Fitting a minibinder to a UVR domain-containing protein

A glutamine sits in the middle of this binding site, a polar side chain on a helix that also carries a tyrosine, a proline and a phenylalanine. It belongs to a UVR domain-containing protein from Planctomycetota, and the sequence here may be just one domain of that protein.

The target: MTPPQHLDDILRDWPYDPDEGAVRLTEGEGGREVLQMRIDLGVLQLETTDRPDGLRPGGFATMREQLTDIAAKAGEGFLFSEEQCLDADREFVQFYHRRVCWLQLARYEMAVRDADHTLAMMDLCALHSPDERWTLTHEQYRPFVLYHRTQASALAALERSGAEEAVEEMNAGLERLRELFAQFEVEEHFDENDLVVQLTKMREQLREEYQVGRTLQERLQDAVSAEQYELAAEIRDLLDRRHEGGGKN

The starting design, an 88-residue minibinder: MSDKEQKRIDLKNELLRFFLDKYHLAEEMEPDEGKEYMRDVRDELEDIIYKYFDDEEAEEFFDFMDDFIDDLGELSYREIIREFFKFI

Folding the sequences together gives this model.
């Protein structure tokens, strides 16, 4: 039996809606799970692990891994070729699409893993970039990657551990964004930034909805800042016992 | 956590990616040609922005794009990223 060469059944049965964007998990060949995103002229199909297009560059799971191996073998001062830069750019796009898919499906741990892949690829590209302009075309998106990562990390923590841990994930992500703004000398604009405002609102909504006041981590930071080191040690002991006890809420 | 607010932020990100990718292309053109190209890009985005953002947000978006277009070819890439971080 020859497989069809067209998408007619899929496109008819899954109409495009520009206002809703649709993502689903479905079954591919061999029973493997695949992601599908409905776009206006078709469907993006993505693998759920490794490289979204299912290709294995140089036998590696992803281009990031292949480029890491190439750079390690080439030694200090190695810079990516133009073709390697285009290959990296292609993988950035693929992981962005998959991150959005995971977020829409509320698969937050998977979204964090893909966001971390993108962040690590940005770092790798910065180390081996032949052109500062190329590096900065990625860096301009780092706040959005951190924004998605922070939301996903908090929601994953909420599902697995509880609301206090979710608030702590929000705090950690906001600190990473502050550090990024400081790196680009725009920290004075941090508090007014739309991504920061939305993450802060989400954190406060979590506190309200789940009756979370100051977290143990926040109280630890307060004690350290106030030079109350005996209190800080007590709070650290409580944090250690919470993790050993399985995170009872 | 509002679904509406999440969709707004994600759409803003998508539109900004489109705009900035085109802006980097325009930087390689003759200055007047690049500005005309970017004004066409801005016009392409106009209906989408008015559809999904309130009037105040839409005007802020247009002001951002118009300021970037006016400065085409005059900012370093690091300066572009700083201005972008201020807007997002």
């Amino acid at each position: 039996m020859t497989p069809p060469q067209h998408l007619d059944d899929i496109l008819r049965d899954w109409p495009y809606d520009p206002d809703e964007g649709a993502v689903r998990l479905t079954e591919g060949e061999g029973g493997r799970e695949v992601l599908q995103m409905r776009i206006d002229l078709g469907v993006l199909q993505l693998e759920t692990t490794d490289r979204p297009d299912g290709l294995r560059p140089g036998g590696f799971a992803t281009m990031r891994e292949q480029l890491t191996d190439i750079a390690a073998k080439a030694g200090e001062g190695f810079l990516f070729s133009e073709e390697q830069c285009l290959d990296a750019d292609r993988e950035f796009v693929q992981f962005y699409h998959r991150r959005v898919c995971w977020l829409q499906l509320a698969r937050y741990e998977m979204a964090v893993r893909d966001a971390d892949h993108t962040l690590a690829m940005m770092d790798l590209c910065a180390l081996h970039s032949p052109d500062e302009r190329w590096t900065l075309t990625h860096e301009q998106y780092r706040p959005f990657v951190l924004y998605h990562r922070t939301q996903a990390s908090a929601l994953a923590a909420l599902e697995r551990s509880g609301a206090e841990e979710a608030v702590e994930e929000m705090n950690a992500g906001l600190e990473r964004l502050r550090e990024l703004f400081a790196q680009f000398e725009v920290e004075e604009h941090f508090d007014e930034n739309d991504l920061v405002v939305q993450l802060t609102k989400m954190r406060e909504q979590l506190r309200e909805e789940y009756q979370v006041g100051r977290t143990l981590q926040e109280r630890l930071q307060d004690a350290v800042s106030a030079e109350q080191y005996e209190l800080a040690a007590e709070i650290r002991d409580l944090l250690d016992r919470r993790h050993e006890g399985g995170g009872k809420n | 956590m509002s679904d509406k607010e999440q969709k707004r932020i994600d759409l803003k990100n998508e539109l900004l990616r489109f705009f900035l990718d085109k802006y980097h292309l325009a930087e390689e053109m003759e200055p007047d040609e690049g500005k005309e190209y970017m004004r066409d890009v801005r016009d392409e985005l106009e209906d989408i922005i008015y559809k999904y953002f309130d009037d105040e947000e839409a005007e802020e978006f247009f002001d951002f794009m118009d300021d970037f277009i006016d400065d085409l070819g005059e900012l370093s890439y690091r300066e572009i990223i700083r201005e972008f971080f201020k807007f997002i």

That glutamine is the target's Q140, and the binder's first and fourth helices both reach it. Each round makes one or more substitutions in the parent, the best design so far. All structures are computed, and the effect of each change is inferred from the predicted interface rather than measured.

We begin with E to D at position 5, which is predicted to be indistinguishable from the parent. In the binder's first helix, E5 lies against the target's Q198 and hydrogen bonds to it. The shorter aspartate gives that up and forms a salt bridge with the target's K201. One polar interaction apparently pays for the other, and the parent stays.

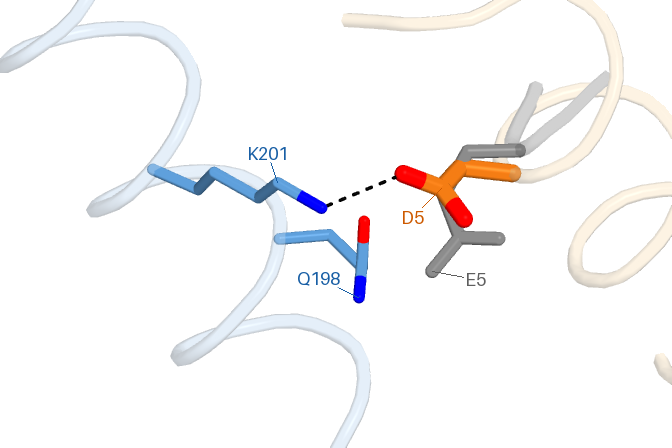
E to D at position 5 beside the target's Q198 and K201, with the old side chain in gray, the new one in orange and target residues in blue. Each close-up shows one of several predicted models, with close polar atoms joined by dashes; the description keeps to bonds found in a majority of the models.

Swapping in Q to N at position 6, R to M at 17 and I to S at 88 should leave the design a stronger binder. In the first helix, N6 keeps the glutamine's hydrogen bonds to the target's Y147 and Q151 and adds one to Q198, while the binder's E5 loses its own. M17 rests against the target's Y96 and Y141 as the arginine did, and gains a backbone hydrogen bond with Y141. An uncharged, flexible side chain may suit that aromatic surface. At the binder's tail, S88 keeps the backbone bonds to the target's N193 and D194 but sheds the isoleucine's contact with P143, F144 and L195. No single substitution can take the credit, and all three go into the new parent.

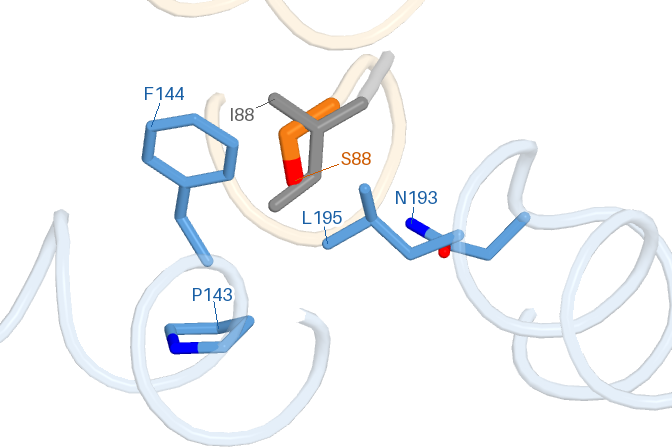
I to S at position 88, with the target's P143, F144, N193 and L195.

For binding to the target, S to T at position 88 is predicted to be neutral. The serine holds the target's N193 and D194 through backbone hydrogen bonds, whereas threonine hydrogen bonds only to N193. The extra methyl group brings no evident benefit, so serine stays.

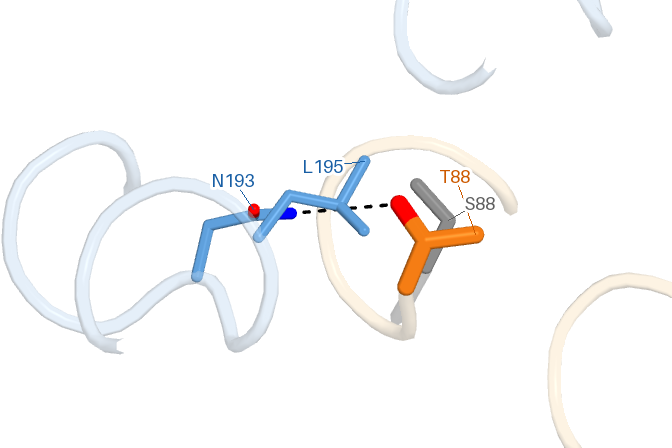
S to T at position 88, with the target's N193 and L195.

E to N at position 5, near the start of the first helix, has a neutral influence on modelled binding. The parent's glutamate now only leans on the target's Q198, and asparagine just grazes Q198 and K201. Since both the charge and most of the contact can go, this position probably contributes little. The substitution is dropped.

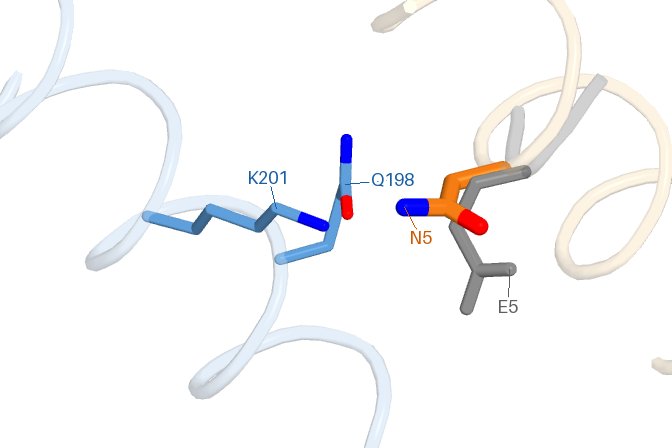
E to N at position 5, with the target's Q198 and K201.

Relative to the parent, E to A at position 28 seems to leave predicted complex formation unaffected. Toward the far end of the first helix, E28 forms a salt bridge with the target's R133, while alanine makes no lasting contact. Salt bridges near the surface compete with water and often earn little, which may be the case here. The parent is unchanged.

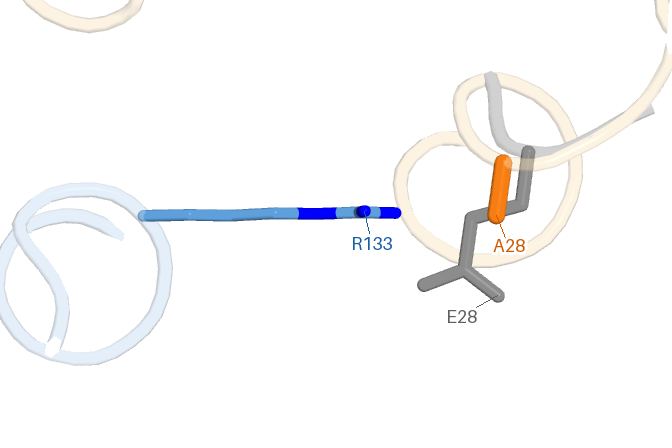
E to A at position 28, with the target's R133.

Next come E to K at position 5, M to L at 17 and K to F at 51, together probably no different from the parent in predicted affinity. K5 only brushes the target's Q198. L17 loses the methionine's contact with Y96 and its backbone bond to Y141, but nestles among the target's Q140, Y141 and F144. In the second helix, K51 is hardly touching the target's D19, and phenylalanine finds no steady partner. Leucine looks like a workable alternative on the aromatic surface, but none of the three is kept.

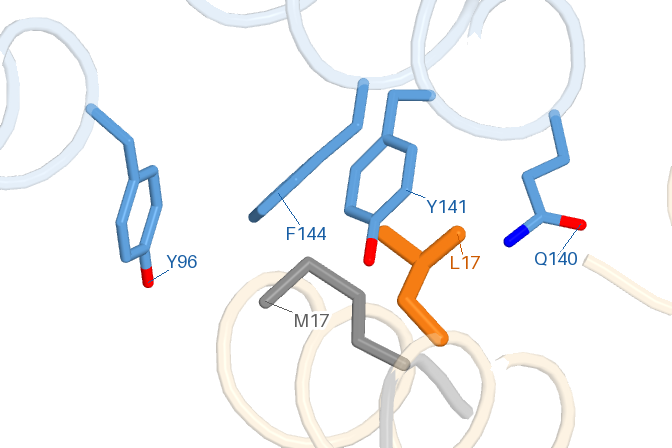
M to L at position 17, with the target's Y96, Q140, Y141 and F144.

Swapping in F to V at position 84 is expected to make a stronger binder. In the parent, this fourth-helix phenylalanine has no stable contact with the target, while the smaller valine sits against Q140. The neighbors adjust too: the binder's H24 settles against the target's Q140, I81 reaches E139, and the backbone of L75 hydrogen bonds to R133. The binder's E28 salt bridge and the backbone bond from S88 to the target's D194 are lost. A plausible reading is that removing a bulky ring lets the binder seat itself better around Q140. This design becomes the parent.

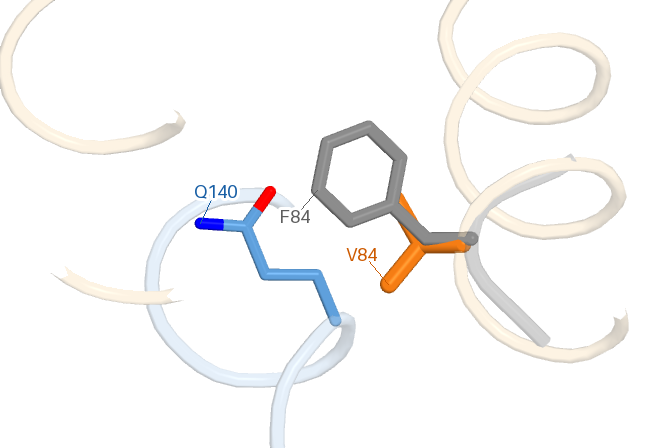
F to V at position 84, with the target's Q140.

For binding to the target, the combination of N to I at position 13, M to F at 17 and S to W at 76 is predicted to be strongly detrimental. I13 keeps the asparagine's contact with the target's F144 and adds L195. F17 stays against Y141 and F144 but loses Y96 and the backbone bond to Y141. In the loop before the fourth helix, S76 skims the target's R133, and tryptophan makes no steady contact. Elsewhere the binder's E27 and L75 let go of R133, and K51 lets go of D19, although the E28 salt bridge and the backbone bond from S88 to D194 return. Leucine at 17 gave up the same contacts as phenylalanine without apparent harm, so those losses are an incomplete explanation. The new bulk may disturb the fit, and all three are discarded.

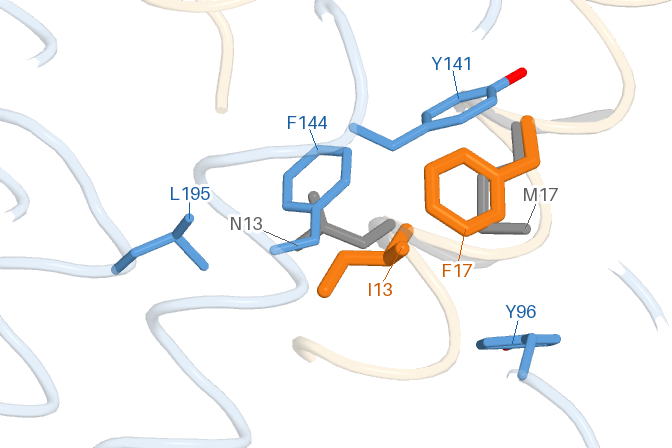
M to F at position 17 and N to I at 13, with the target's Y96, Y141, F144 and L195.

I to Y at position 9, H to S at 24 and V to Y at 84, all within the binding region, strongly disfavor binding in the prediction. Y9 leaves the target's Y147 for D194 and a hydrogen bond with Q198, while the binder's N6 loses its bond to Q198 and R8 its salt bridge to D194. H24 covers the target's L136, T137 and Q140 and hydrogen bonds to Q140, but serine retains only a faint touch on R133. Y84 still contacts Q140 and even bonds to its backbone. Stripping away the histidine and restoring a ring at 84 could both spoil the fit around Q140, though the three effects cannot be separated. The parent stands.

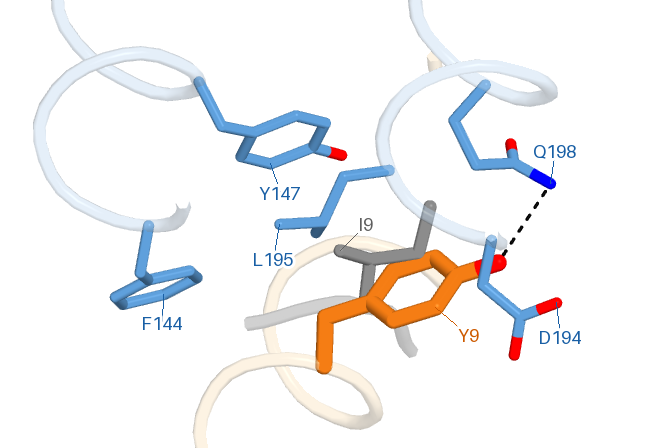
I to Y at position 9, with the target's F144, Y147, D194, L195 and Q198.

Relative to the parent, K to Q at position 86 appears to leave modelled complex formation unaffected. At the end of the fourth helix, both side chains lie along the target's V186 and H189. Glutamine adds a hydrogen bond to H189, while the binder's K51 loses its salt bridge to D19. The positive charge at 86 seems dispensable, but with no gain the lysine remains.

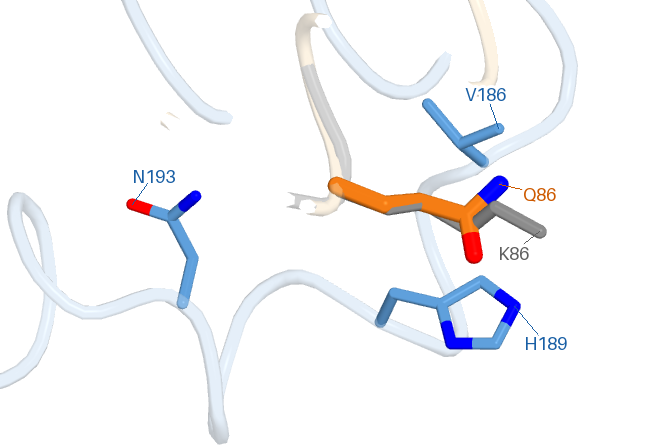
K to Q at position 86, with the target's V186, H189 and N193.

With N to M at position 13, L to M at 20 and K to I at 86, predicted binding is about the same as the parent's. M13 adds the target's L195 to the existing F144 contact. L20 presses on the target's Q140, whereas methionine only grazes Q140 and Y141. I86 covers V186 and H189 as lysine does. Small gains and losses may cancel, and nothing is carried forward. M13 reaches the same residues as the earlier I13, which suggests that a hydrophobic side chain here is not a problem in itself.

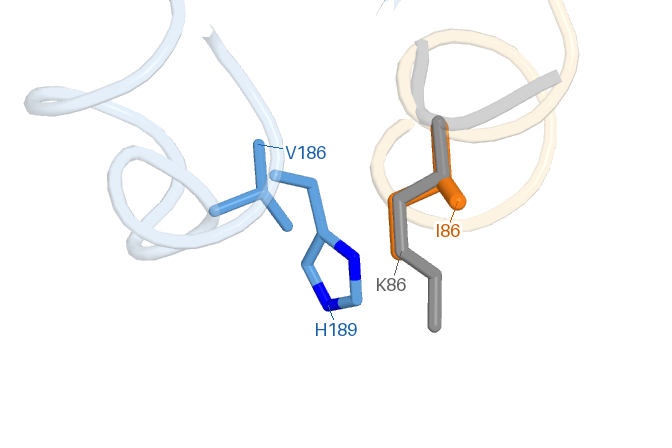
K to I at position 86, with the target's V186 and H189.

Swapping in I to L at position 9 should leave an equally good binder. Leucine preserves the isoleucine's contacts with the target's Y147 and Q198 and also touches D194, which loses its salt bridge to the binder's R8. Either aliphatic shape seems to fit, and isoleucine stays.

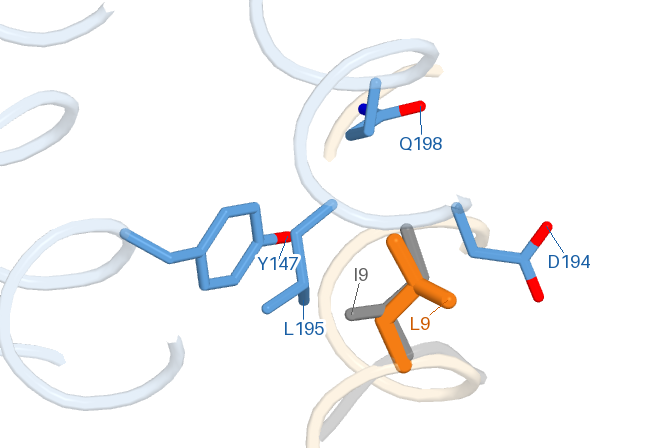
I to L at position 9, with the target's Y147, D194, L195 and Q198.

For binding to the target, E to D at position 5, D to N at 10 and S to M at 88 are jointly predicted to be neutral. D5 again trades contact with the target's Q198, by now slight, for a salt bridge with K201. N10 keeps the aspartate's hydrogen bond to H148, so that bond seems not to need a charge. M88 exchanges the backbone bond to N193 for contact with the target's Y141, P143 and L195. Filling this hydrophobic spot brings no evident reward, and the parent is retained.

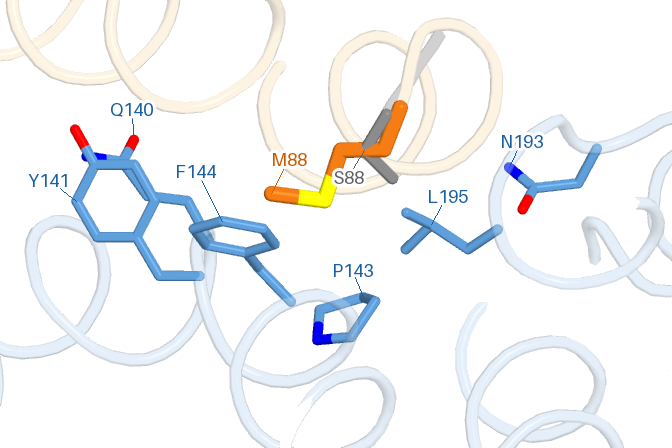
S to M at position 88, with the target's Q140, Y141, P143, F144, N193 and L195.

Y to W at position 77, R to W at 82 and F to N at 85, all in the fourth helix, disfavor predicted binding. W77 stays on the target's E132 and L136, trades T135 for F184, and hydrogen bonds to E132. W82 keeps only V186, losing the arginine's salt bridge to E185 and its hold on F184, including a hydrogen bond to that residue's backbone. F85 fills a largely hydrophobic pocket lined by the target's Q140, P143, L180, F181, F184 and V186. Of these, the small, polar asparagine reaches only F181, though the backbone bond to N193 survives. The emptied pocket and the lost salt bridge are both likely costs, and the set is rejected.

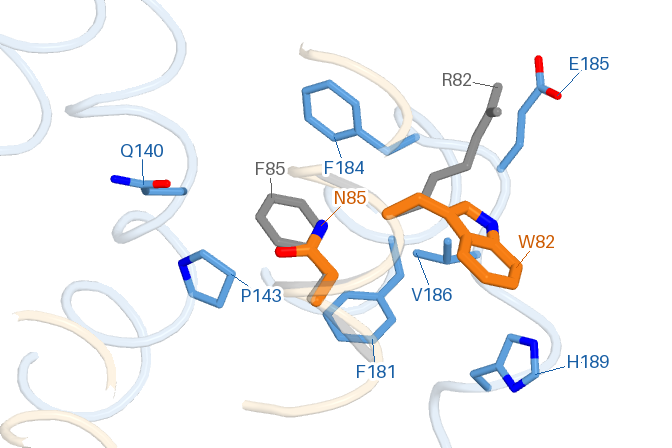
F to N at position 85 and R to W at 82, with the target's Q140, P143, F181, F184, E185, V186 and H189.

Relative to the parent, L to M at position 20, R to K at 82 and F to I at 85 seem to leave computed complex formation unaffected. M20 again loosens the contact with the target's Q140. K82 loses the hydrogen bond to the backbone of F184 but still lies against F184 and V186 and pairs with E185. I85 fills less of the pocket than phenylalanine, yet touches P143, F181 and F184. Set beside the previous round, this suggests that a positive charge at 82 and a hydrophobic group at 85 matter more than the exact residues. The parent stays.

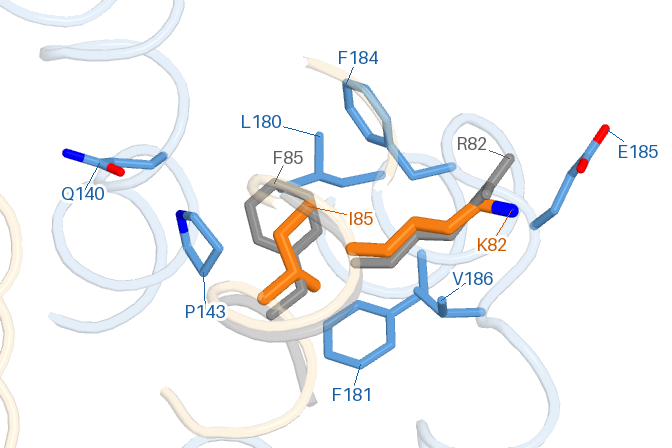
F to I at position 85 and R to K at 82, with the target's Q140, P143, L180, F181, F184, E185 and V186.

Then come I to A at position 80, I to Y at 81 and K to V at 86, probably looser than the parent in predicted binding. Each of these fourth-helix positions keeps its partners on the target: L136 for A80, then L136, E139, Q140 and F184 for Y81, and V186 and H189 for V86, which adds a backbone bond to N193. The binder's H24 no longer lies against Q140, but the contacts otherwise do little to explain the result. Because position 86 has accepted other side chains, suspicion falls on the shrinking at 80 or the added bulk at 81. None is kept.

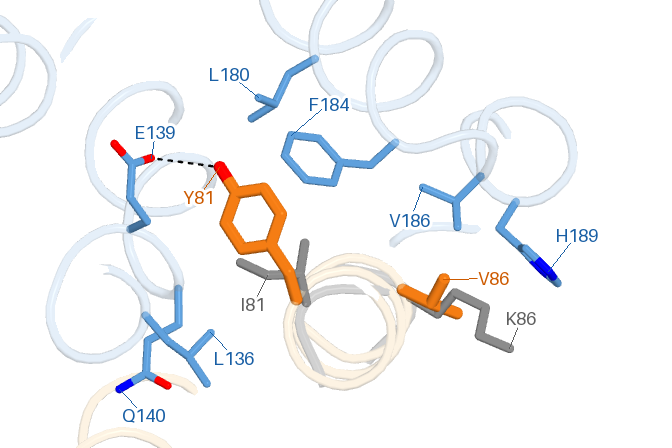
I to Y at position 81 and K to V at 86, with the target's L136, E139, Q140, L180, F184, V186 and H189.

The best design is therefore the one from round seven, with Q to N at position 6, R to M at 17, F to V at 84 and I to S at 88. It is predicted to bind far better than the start, and its interface is modelled with confidence.

Its sequence: MSDKENKRIDLKNELLMFFLDKYHLAEEMEPDEGKEYMRDVRDELEDIIYKYFDDEEAEEFFDFMDDFIDDLGELSYREIIREVFKFS

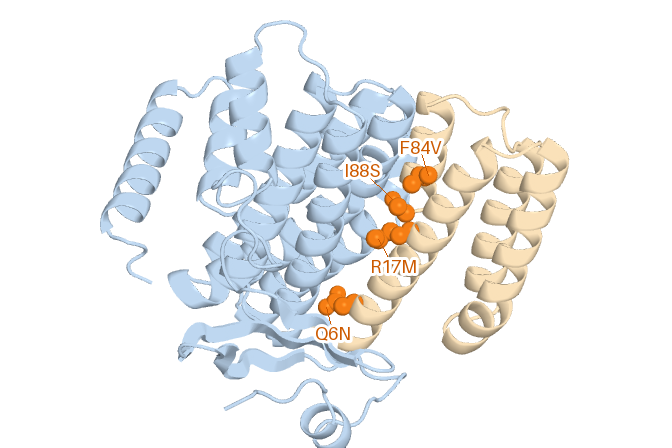
The whole final complex, with the target in pale blue, the binder in pale orange and the side chains that differ from the start as orange spheres.

What the predictions favor for this target is a close, uncrowded fit around Q140, made by the binder's L20, H24, I81 and V84. The clearest lesson is to prefer compact valine to an aromatic ring at 84, the only gain traced to a single substitution. Along the fourth helix, the favored designs have isoleucines at 80 and 81 against the target's L136, a positive side chain at 82 for E185, and phenylalanine or isoleucine at 85 in the pocket by P143, F181 and F184. Along the first helix, they have hydrogen-bonding residues at 6 and 10 for the target's Y147, Q151 and H148, an aliphatic residue at 9, and methionine or leucine at 17 against Y141 and F144.

Binder positions 5, 28, 86 and 88 look permissive, and new contacts at 5, 86 and 88 bring no predicted gain. The changes to be wary of are large aromatics at 9, 17, 76, 77, 81 or 82, truncations at 24 or 80, and a small polar residue at 85. Each appears only in a combination that fares worse, so these are cautions rather than individual verdicts.